The starting design was an 80-residue minibinder that laid two helices against an SCP domain-containing protein from a flowering plant (Magnoliopsida), possibly a single domain of that protein.

Target: MAMAIATITTLNFHLSKGYETNNQMIQQFLEVQNQARKEVDIPPLKWDPKLATYARAYSNQRRGDCNLVHSSGPFGENIFWGQGNKWSVRDAVAQWVQEGVNYHHESNLCSSQDCTHYTQIVWRTTKNVGCAKVICNSGDTFITCEYYPHGNYVGARPY

Starting design: QLSEKEKERIRKDIELAKEILEDSKEDLKETQEKIAELAKKGDPKSKRMLRYYKQMESYLKGHIERTKMFIVIRQLMLAQ

Predicted structure:
Amino acid sequence: MAMAIATITTLNFHLSKGYETNNQMIQQFLEVQNQARKEVDIPPLKWDPKLATYARAYSNQRRGDCNLVHSSGPFGENIFWGQGNKWSVRDAVAQWVQEGVNYHHESNLCSSQDCTHYTQIVWRTTKNVGCAKVICNSGDTFITCEYYPHGNYVGARPY
Amino acid sequence: QLSEKEKERIRKDIELAKEILEDSKEDLKETQEKIAELAKKGDPKSKRMLRYYKQMESYLKGHIERTKMFIVIRQLMLAQ
């Protein structure tokens, strides 16, 4: 009885997870970024399927080498590489948002090597985001987010 | 020379960029309309929103030019 109940619960969890994967991944991409934007009082990003299509096409192009190289498209772009296949989209976005602890708004300066993933996320005039996750041929994780209109203009404040 | 698989990807990127370009032109038009409306007002809130929309206009114009250049460059790549 107890083992049968646990087995049924485990099976239902796997089926539910399969049905919600695409929409849940979109929400995972949005929730962390929009929480960061809410903390600085700017409007939330909206998901854009066209940006997501571009991000997926680019991420698929990178599957062969998984190199952390920008696509040179007309959008703002955050890219992530992680060794292995267990990196969630929340992990990648959280790492980008965490750069904010080193961003000093009054001076518009970064006290670390790079805050530009964070500043793009909280760029006030950026309206849309679209993202994708792929597993590279190496087994590593590559994640791309595209932002429209792009931010991170040199010398300009994100907010 | 590009492979056929590479050419197909570039063609899809061009088509997507053309759609985004038209969306961006619409966004610019709407932004310019809001600028015109706000320019008629003098209260502090309207002045702050006017600066925001003028900044948005500048960034949208830049995006439109970058998207046009993206398309032209890829069209030239396919012509070879």

The binder's first helix ran along a helical stretch of the target, from Gln61 to Lys50, and on to the strand residues Tyr148 and Lys127. Its second helix lay mostly over the target's loops, around Pro74, Thr125 and Tyr153. All structures and binding changes here were predicted by a model, and none was measured. Each variant was compared with the reference, meaning the best design up to that point.

The first variant had phenylalanine in place of Ile20, a first-helix residue that rested against the target's Lys50 and Phe75. With this replacement, the complex was predicted to form more readily. The ring kept those contacts and also reached the target's Leu51, probably filling a hydrophobic patch more fully, although the binder's Leu16 and Arg66 lost some contact. This variant became the reference.

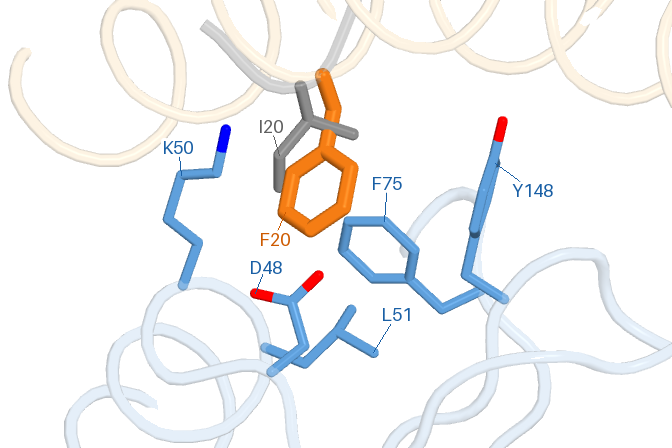
Phenylalanine (orange) in place of the binder's Ile20 (gray), with the target's Lys50, Leu51, Phe75 and Tyr148 (blue). The close-ups each come from a single predicted structure, whose polar contacts are dashed; the text goes by what most predictions agree on, which may be fewer bonds.

Early in the first helix, lysine was tried in place of Arg9, which hydrogen-bonded to the target's Gln61. The model rated it probably indistinguishable from the reference. Lysine kept the hydrogen bond and also touched the target's Ala57, so one long, basic side chain seemed to serve as well as the other. Arg9 stayed.

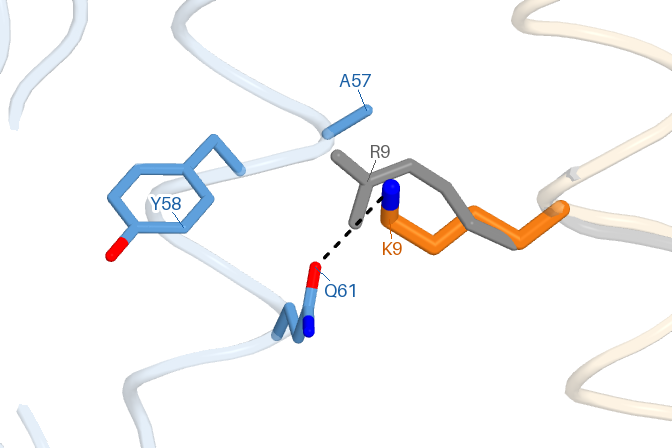
Lysine in place of the binder's Arg9, near the target's Ala57, Tyr58 and Gln61.

In the second helix, serine went in place of Met56, which lay across the target's Thr125 and Lys127. The predicted effect was to weaken binding. Serine only grazed Thr125, and the binder's Leu60 lost contact with the target's Pro149. A short, polar side chain probably could not cover the surface that methionine had, and Met56 was retained.

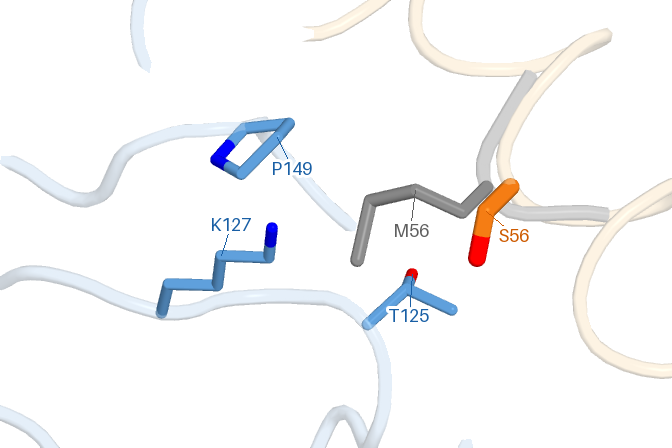
Serine in place of the binder's Met56, with the target's Thr125, Lys127 and Pro149.

One turn along, asparagine was put in place of Leu60, which nestled against the target's Tyr148 and Pro149. The model suggested that this left affinity far lower than before. It could not place the variant reliably, so no new contacts could be read. Asparagine is close to leucine in size, which pointed to the cost of putting a polar amide against nonpolar rings.

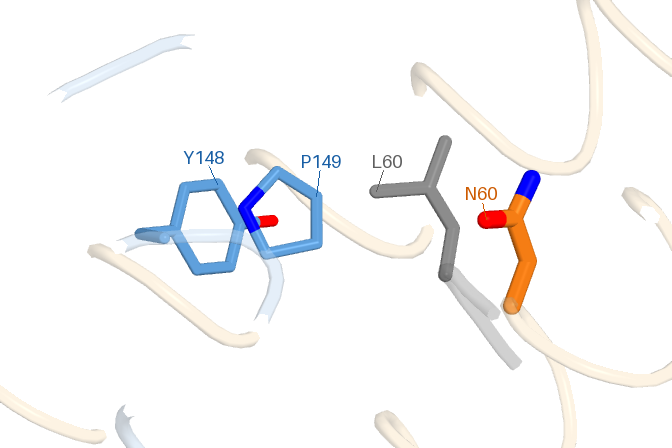
Asparagine in place of the binder's Leu60, with the target's Tyr148 and Pro149.

Another variant carried methionine in place of Tyr59, a second-helix residue touching the target's Trp123, Thr125 and Tyr153. Predicted affinity was compromised. Methionine stayed against Tyr153 and picked up the target's Pro149, but no longer engaged Trp123 or Thr125. Losing hold of that loop was the likely cost, and the replacement was dropped.

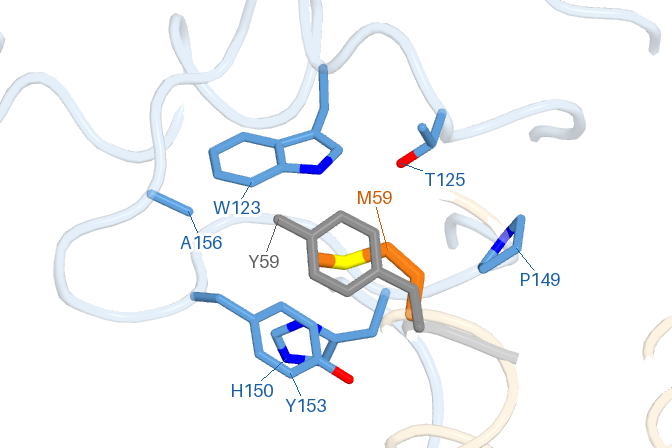
Methionine in place of the binder's Tyr59, among the target's Trp123, Thr125, Pro149 and Tyr153.

Earlier in the same helix, glutamine was tested in place of Tyr52, whose ring leaned on the target's Arg124 and Thr125. The computed verdict was greatly reduced binding. Glutamine touched only Arg124, and a new hydrogen bond from the binder's Gln55 to that arginine did not compensate. The broad aromatic face probably covered this loop in a way that a slim amide could not.

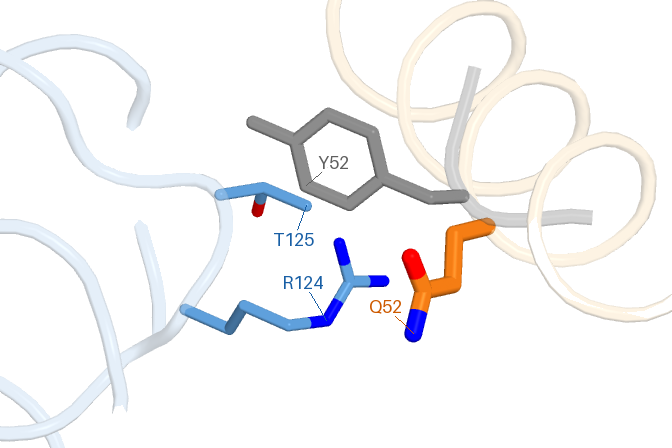
Glutamine in place of the binder's Tyr52, beside the target's Arg124 and Thr125.

Back in the first helix, tryptophan went in place of Leu16, which sat against the target's Lys50 and Tyr54. The complex was then expected to form much less readily. Tryptophan made no consistent contact with the target. Although hydrophobic, its rigid double ring was probably a poor fit for the space that leucine occupied against the target's helix.

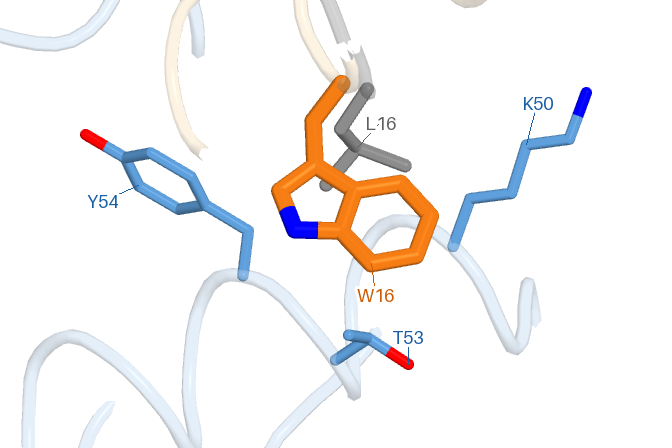
Tryptophan in place of the binder's Leu16, with the target's Lys50, Thr53 and Tyr54.

Tyrosine was also tried in place of Arg9, the hydrogen-bond partner of the target's Gln61. Its predicted binding could hardly be told from that of the reference. The ring lay against Gln61 without the hydrogen bond, suggesting that neither that bond nor the positive charge contributed much. The reference did not change.

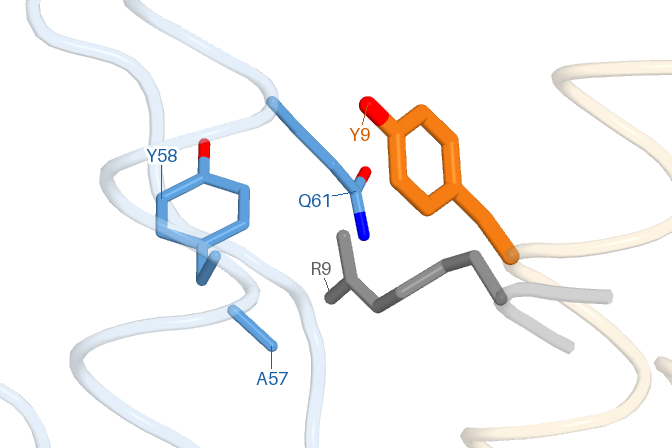
Tyrosine in place of the binder's Arg9, near the target's Ala57, Tyr58 and Gln61.

The next variant had arginine in place of Leu16, again at the contact with the target's Lys50 and Tyr54. In the prediction, this weakened binding sharply, and the model found no dependable way to seat the binder. A positive charge beside Lys50 may have been unwelcome. Taken with the tryptophan result, it suggested a need for a nonpolar side chain of moderate size.

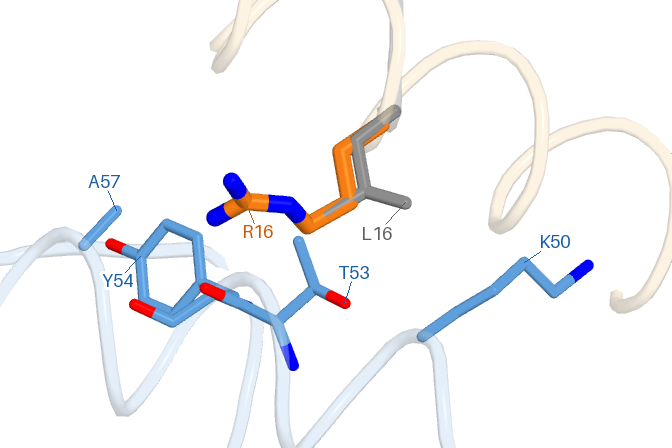
Arginine in place of the binder's Leu16, with the variant laid onto the reference's pose beside the target's Lys50, Thr53, Tyr54 and Ala57.

Lysine was then put in place of Tyr59, where the ring met the target's Trp123, Thr125 and Tyr153. The model indicated that affinity ended up far lower than before, and the binder's position was too uncertain to describe. One possible reason was that lysine gave up the ring's contacts while bringing a positive charge toward the loop bearing the target's Arg124.

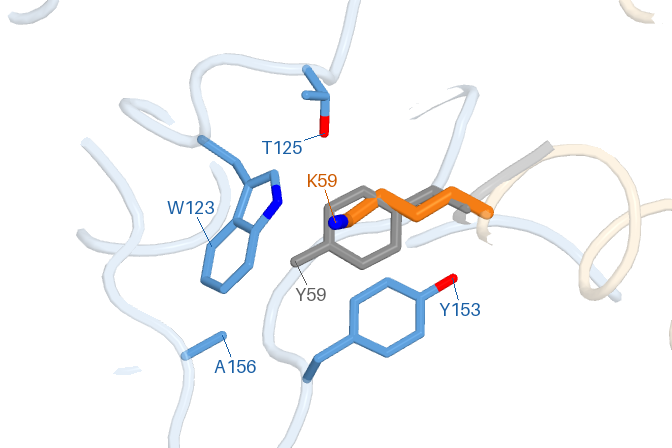
Lysine in place of the binder's Tyr59, with the target's Trp123, Thr125, Tyr153 and Ala156.

Farther along the second helix, methionine was tried in place of Thr67, which only brushed the target's Pro74. Modelled affinity fell into the compromised class. Methionine pressed against both Pro74 and Phe75, and the binder's Phe20 gained contact with the target's Tyr148. These added contacts did not explain the decline, and threonine was kept.

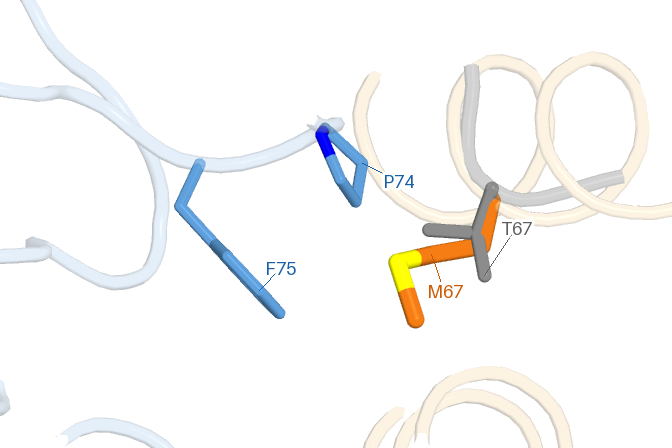
Methionine in place of the binder's Thr67, next to the target's Pro74 and Phe75.

In the first helix, glutamate went in place of Asp27, which hydrogen-bonded to the target's Tyr148. The model's verdict was reduced binding. Glutamate kept that bond and formed a salt bridge with the target's Lys127, but the binder's Leu60 came away from the target's Pro149. The longer side chain may have gained its ion pair at the expense of nearby packing.

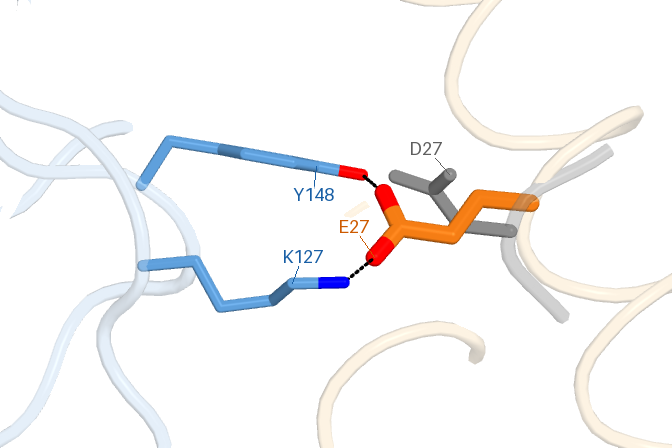
Glutamate in place of the binder's Asp27, with the target's Lys127 and Tyr148.

One turn back, tryptophan was placed at the site of Asp23, which formed a salt bridge with the target's Lys50. With this replacement, the complex was predicted to form far less readily. Tryptophan lay against the target's Asp48, and the salt bridge was gone. Exchanging a complementary charge for a bulky ring among charged residues probably outweighed the contacts that the binder's Phe20 and Arg66 gained.

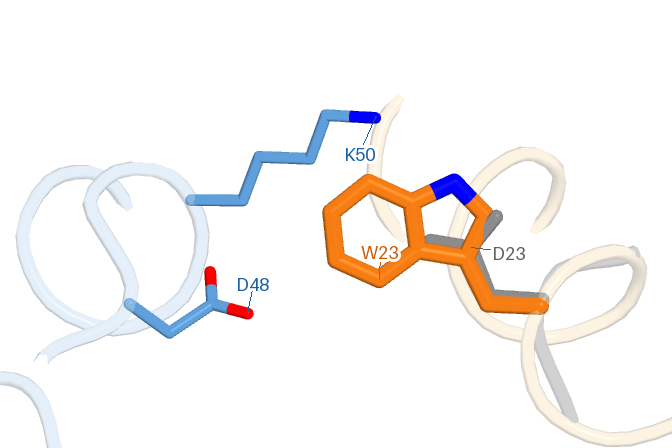
Tryptophan in place of the binder's Asp23, near the target's Asp48 and Lys50.

Late in the second helix, isoleucine was tested in place of Phe70, which covered the target's Gly73 and Pro74. The model flagged it as probably much looser than the reference. Isoleucine touched the same residues, while the binder's His63 lost contact with the target's Phe75. These contacts only partly accounted for so large a drop, though a flat ring may have stacked better on glycine and proline than a branched chain did.

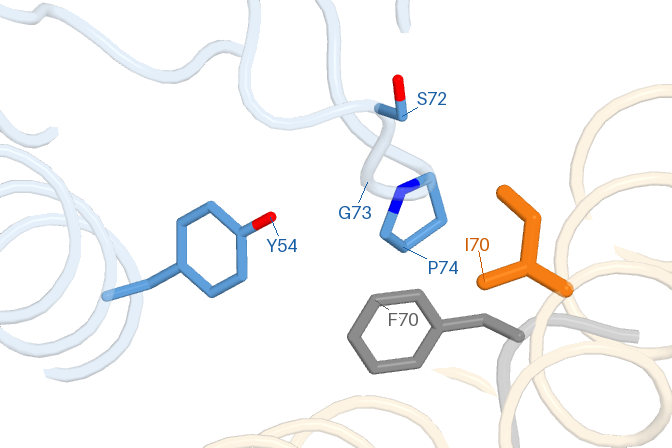
Isoleucine in place of the binder's Phe70, with the target's Tyr54, Ser72, Gly73 and Pro74.

Another variant had tyrosine in place of Glu19, a first-helix residue that made only glancing contact with the target's Lys50 in the reference. The predicted effect was to weaken binding severely, and no trustworthy placement emerged. So light a contact did not explain the loss, but an acid near Lys50 may have helped even without pairing closely.

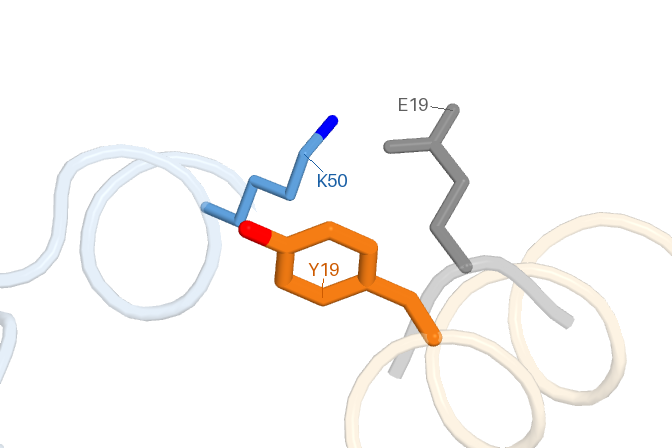
Tyrosine in place of the binder's Glu19, beside the target's Lys50.

In the second helix, glutamine went in place of His63, which hydrogen-bonded to the backbone of the target's Pro74 and touched Pro74, Phe75 and Tyr148. The model suggested that this left affinity higher than before. Glutamine kept the bond to Pro74, added one to the target's His150, and lay against Tyr148, Pro149 and His150. The binder's Arg66 also gained hydrogen bonds to the Pro74 backbone and to His150. The flexible amide, both a donor and an acceptor, seemed well suited to bridging these loops. This variant, carrying Phe20 and Gln63, became the reference.

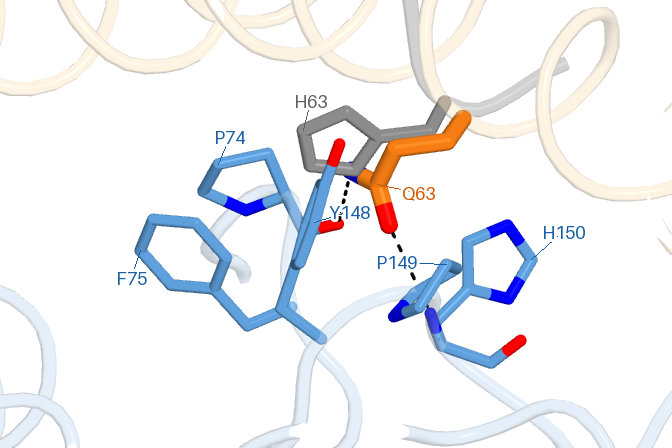
Glutamine in place of the binder's His63, among the target's Pro74, Phe75, Tyr148, Pro149 and His150.

On that background, aspartate was tried in place of Tyr59, which touched the target's Trp123, Thr125 and Tyr153 and had a backbone hydrogen bond with Tyr153. Predicted affinity was improved. Aspartate hydrogen-bonded to Trp123 and Thr125 while keeping its hold on Tyr153. The binder's Glu19 formed a salt bridge with the target's Lys50 and its Gln63 gained a backbone hydrogen bond with Tyr153, although its Ser24 and Arg66 lost some contact. The short carboxylate apparently gripped a loop that tyrosine had only leaned on and methionine had let go. The replacement was kept.

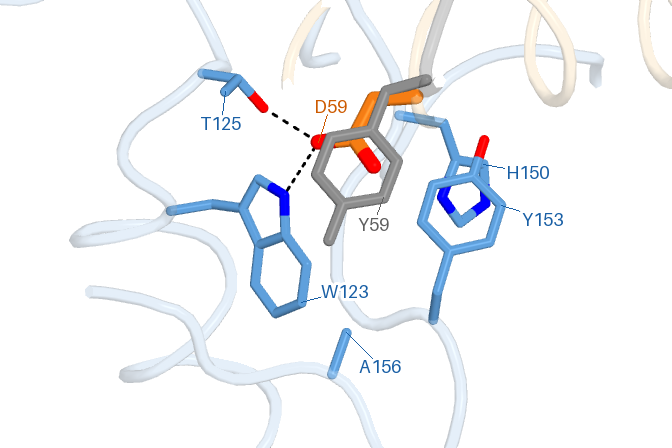
Aspartate in place of the binder's Tyr59, with the target's Trp123, Thr125, His150 and Tyr153.

The best design overall therefore combined Phe20, Asp59 and Gln63. It was predicted to bind far better than the starting design, and its interface was modelled with confidence.

Final design: QLSEKEKERIRKDIELAKEFLEDSKEDLKETQEKIAELAKKGDPKSKRMLRYYKQMESDLKGQIERTKMFIVIRQLMLAQ

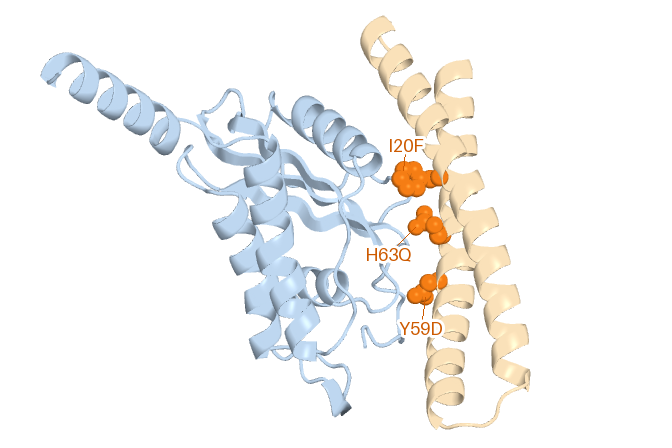
The whole final complex, with the target in pale blue, the binder in pale orange and the side chains that differed from the start as orange spheres.

For this target, the predictions favored well-fitted nonpolar side chains at the main packing sites. On the binder's first helix, that meant leucine at 16 against the target's Lys50 and Tyr54, and phenylalanine at 20 over Leu51 and Phe75. On the second, it meant methionine at 56 across Thr125 and Lys127, leucine at 60 by Pro149, and aromatic rings at 52 and 70 on the Arg124 and Pro74 loops. The preferred polar residues were acids at 19 and 23 facing the target's Lys50, aspartate at 27 for Tyr148, aspartate at 59 for Trp123 and Thr125, and glutamine at 63 between Pro74 and His150. Binder position 9 was tolerant of both replacements tried.

The predictions argued against bulky rings at binder positions 16, 19 and 23, positive charge at 16 and 59, polar substitutes at 52, 56 and 60, and loss of the ring at 70. They also disfavored methionine at 59 and longer side chains at 27 and 67, even where these reached more of the target.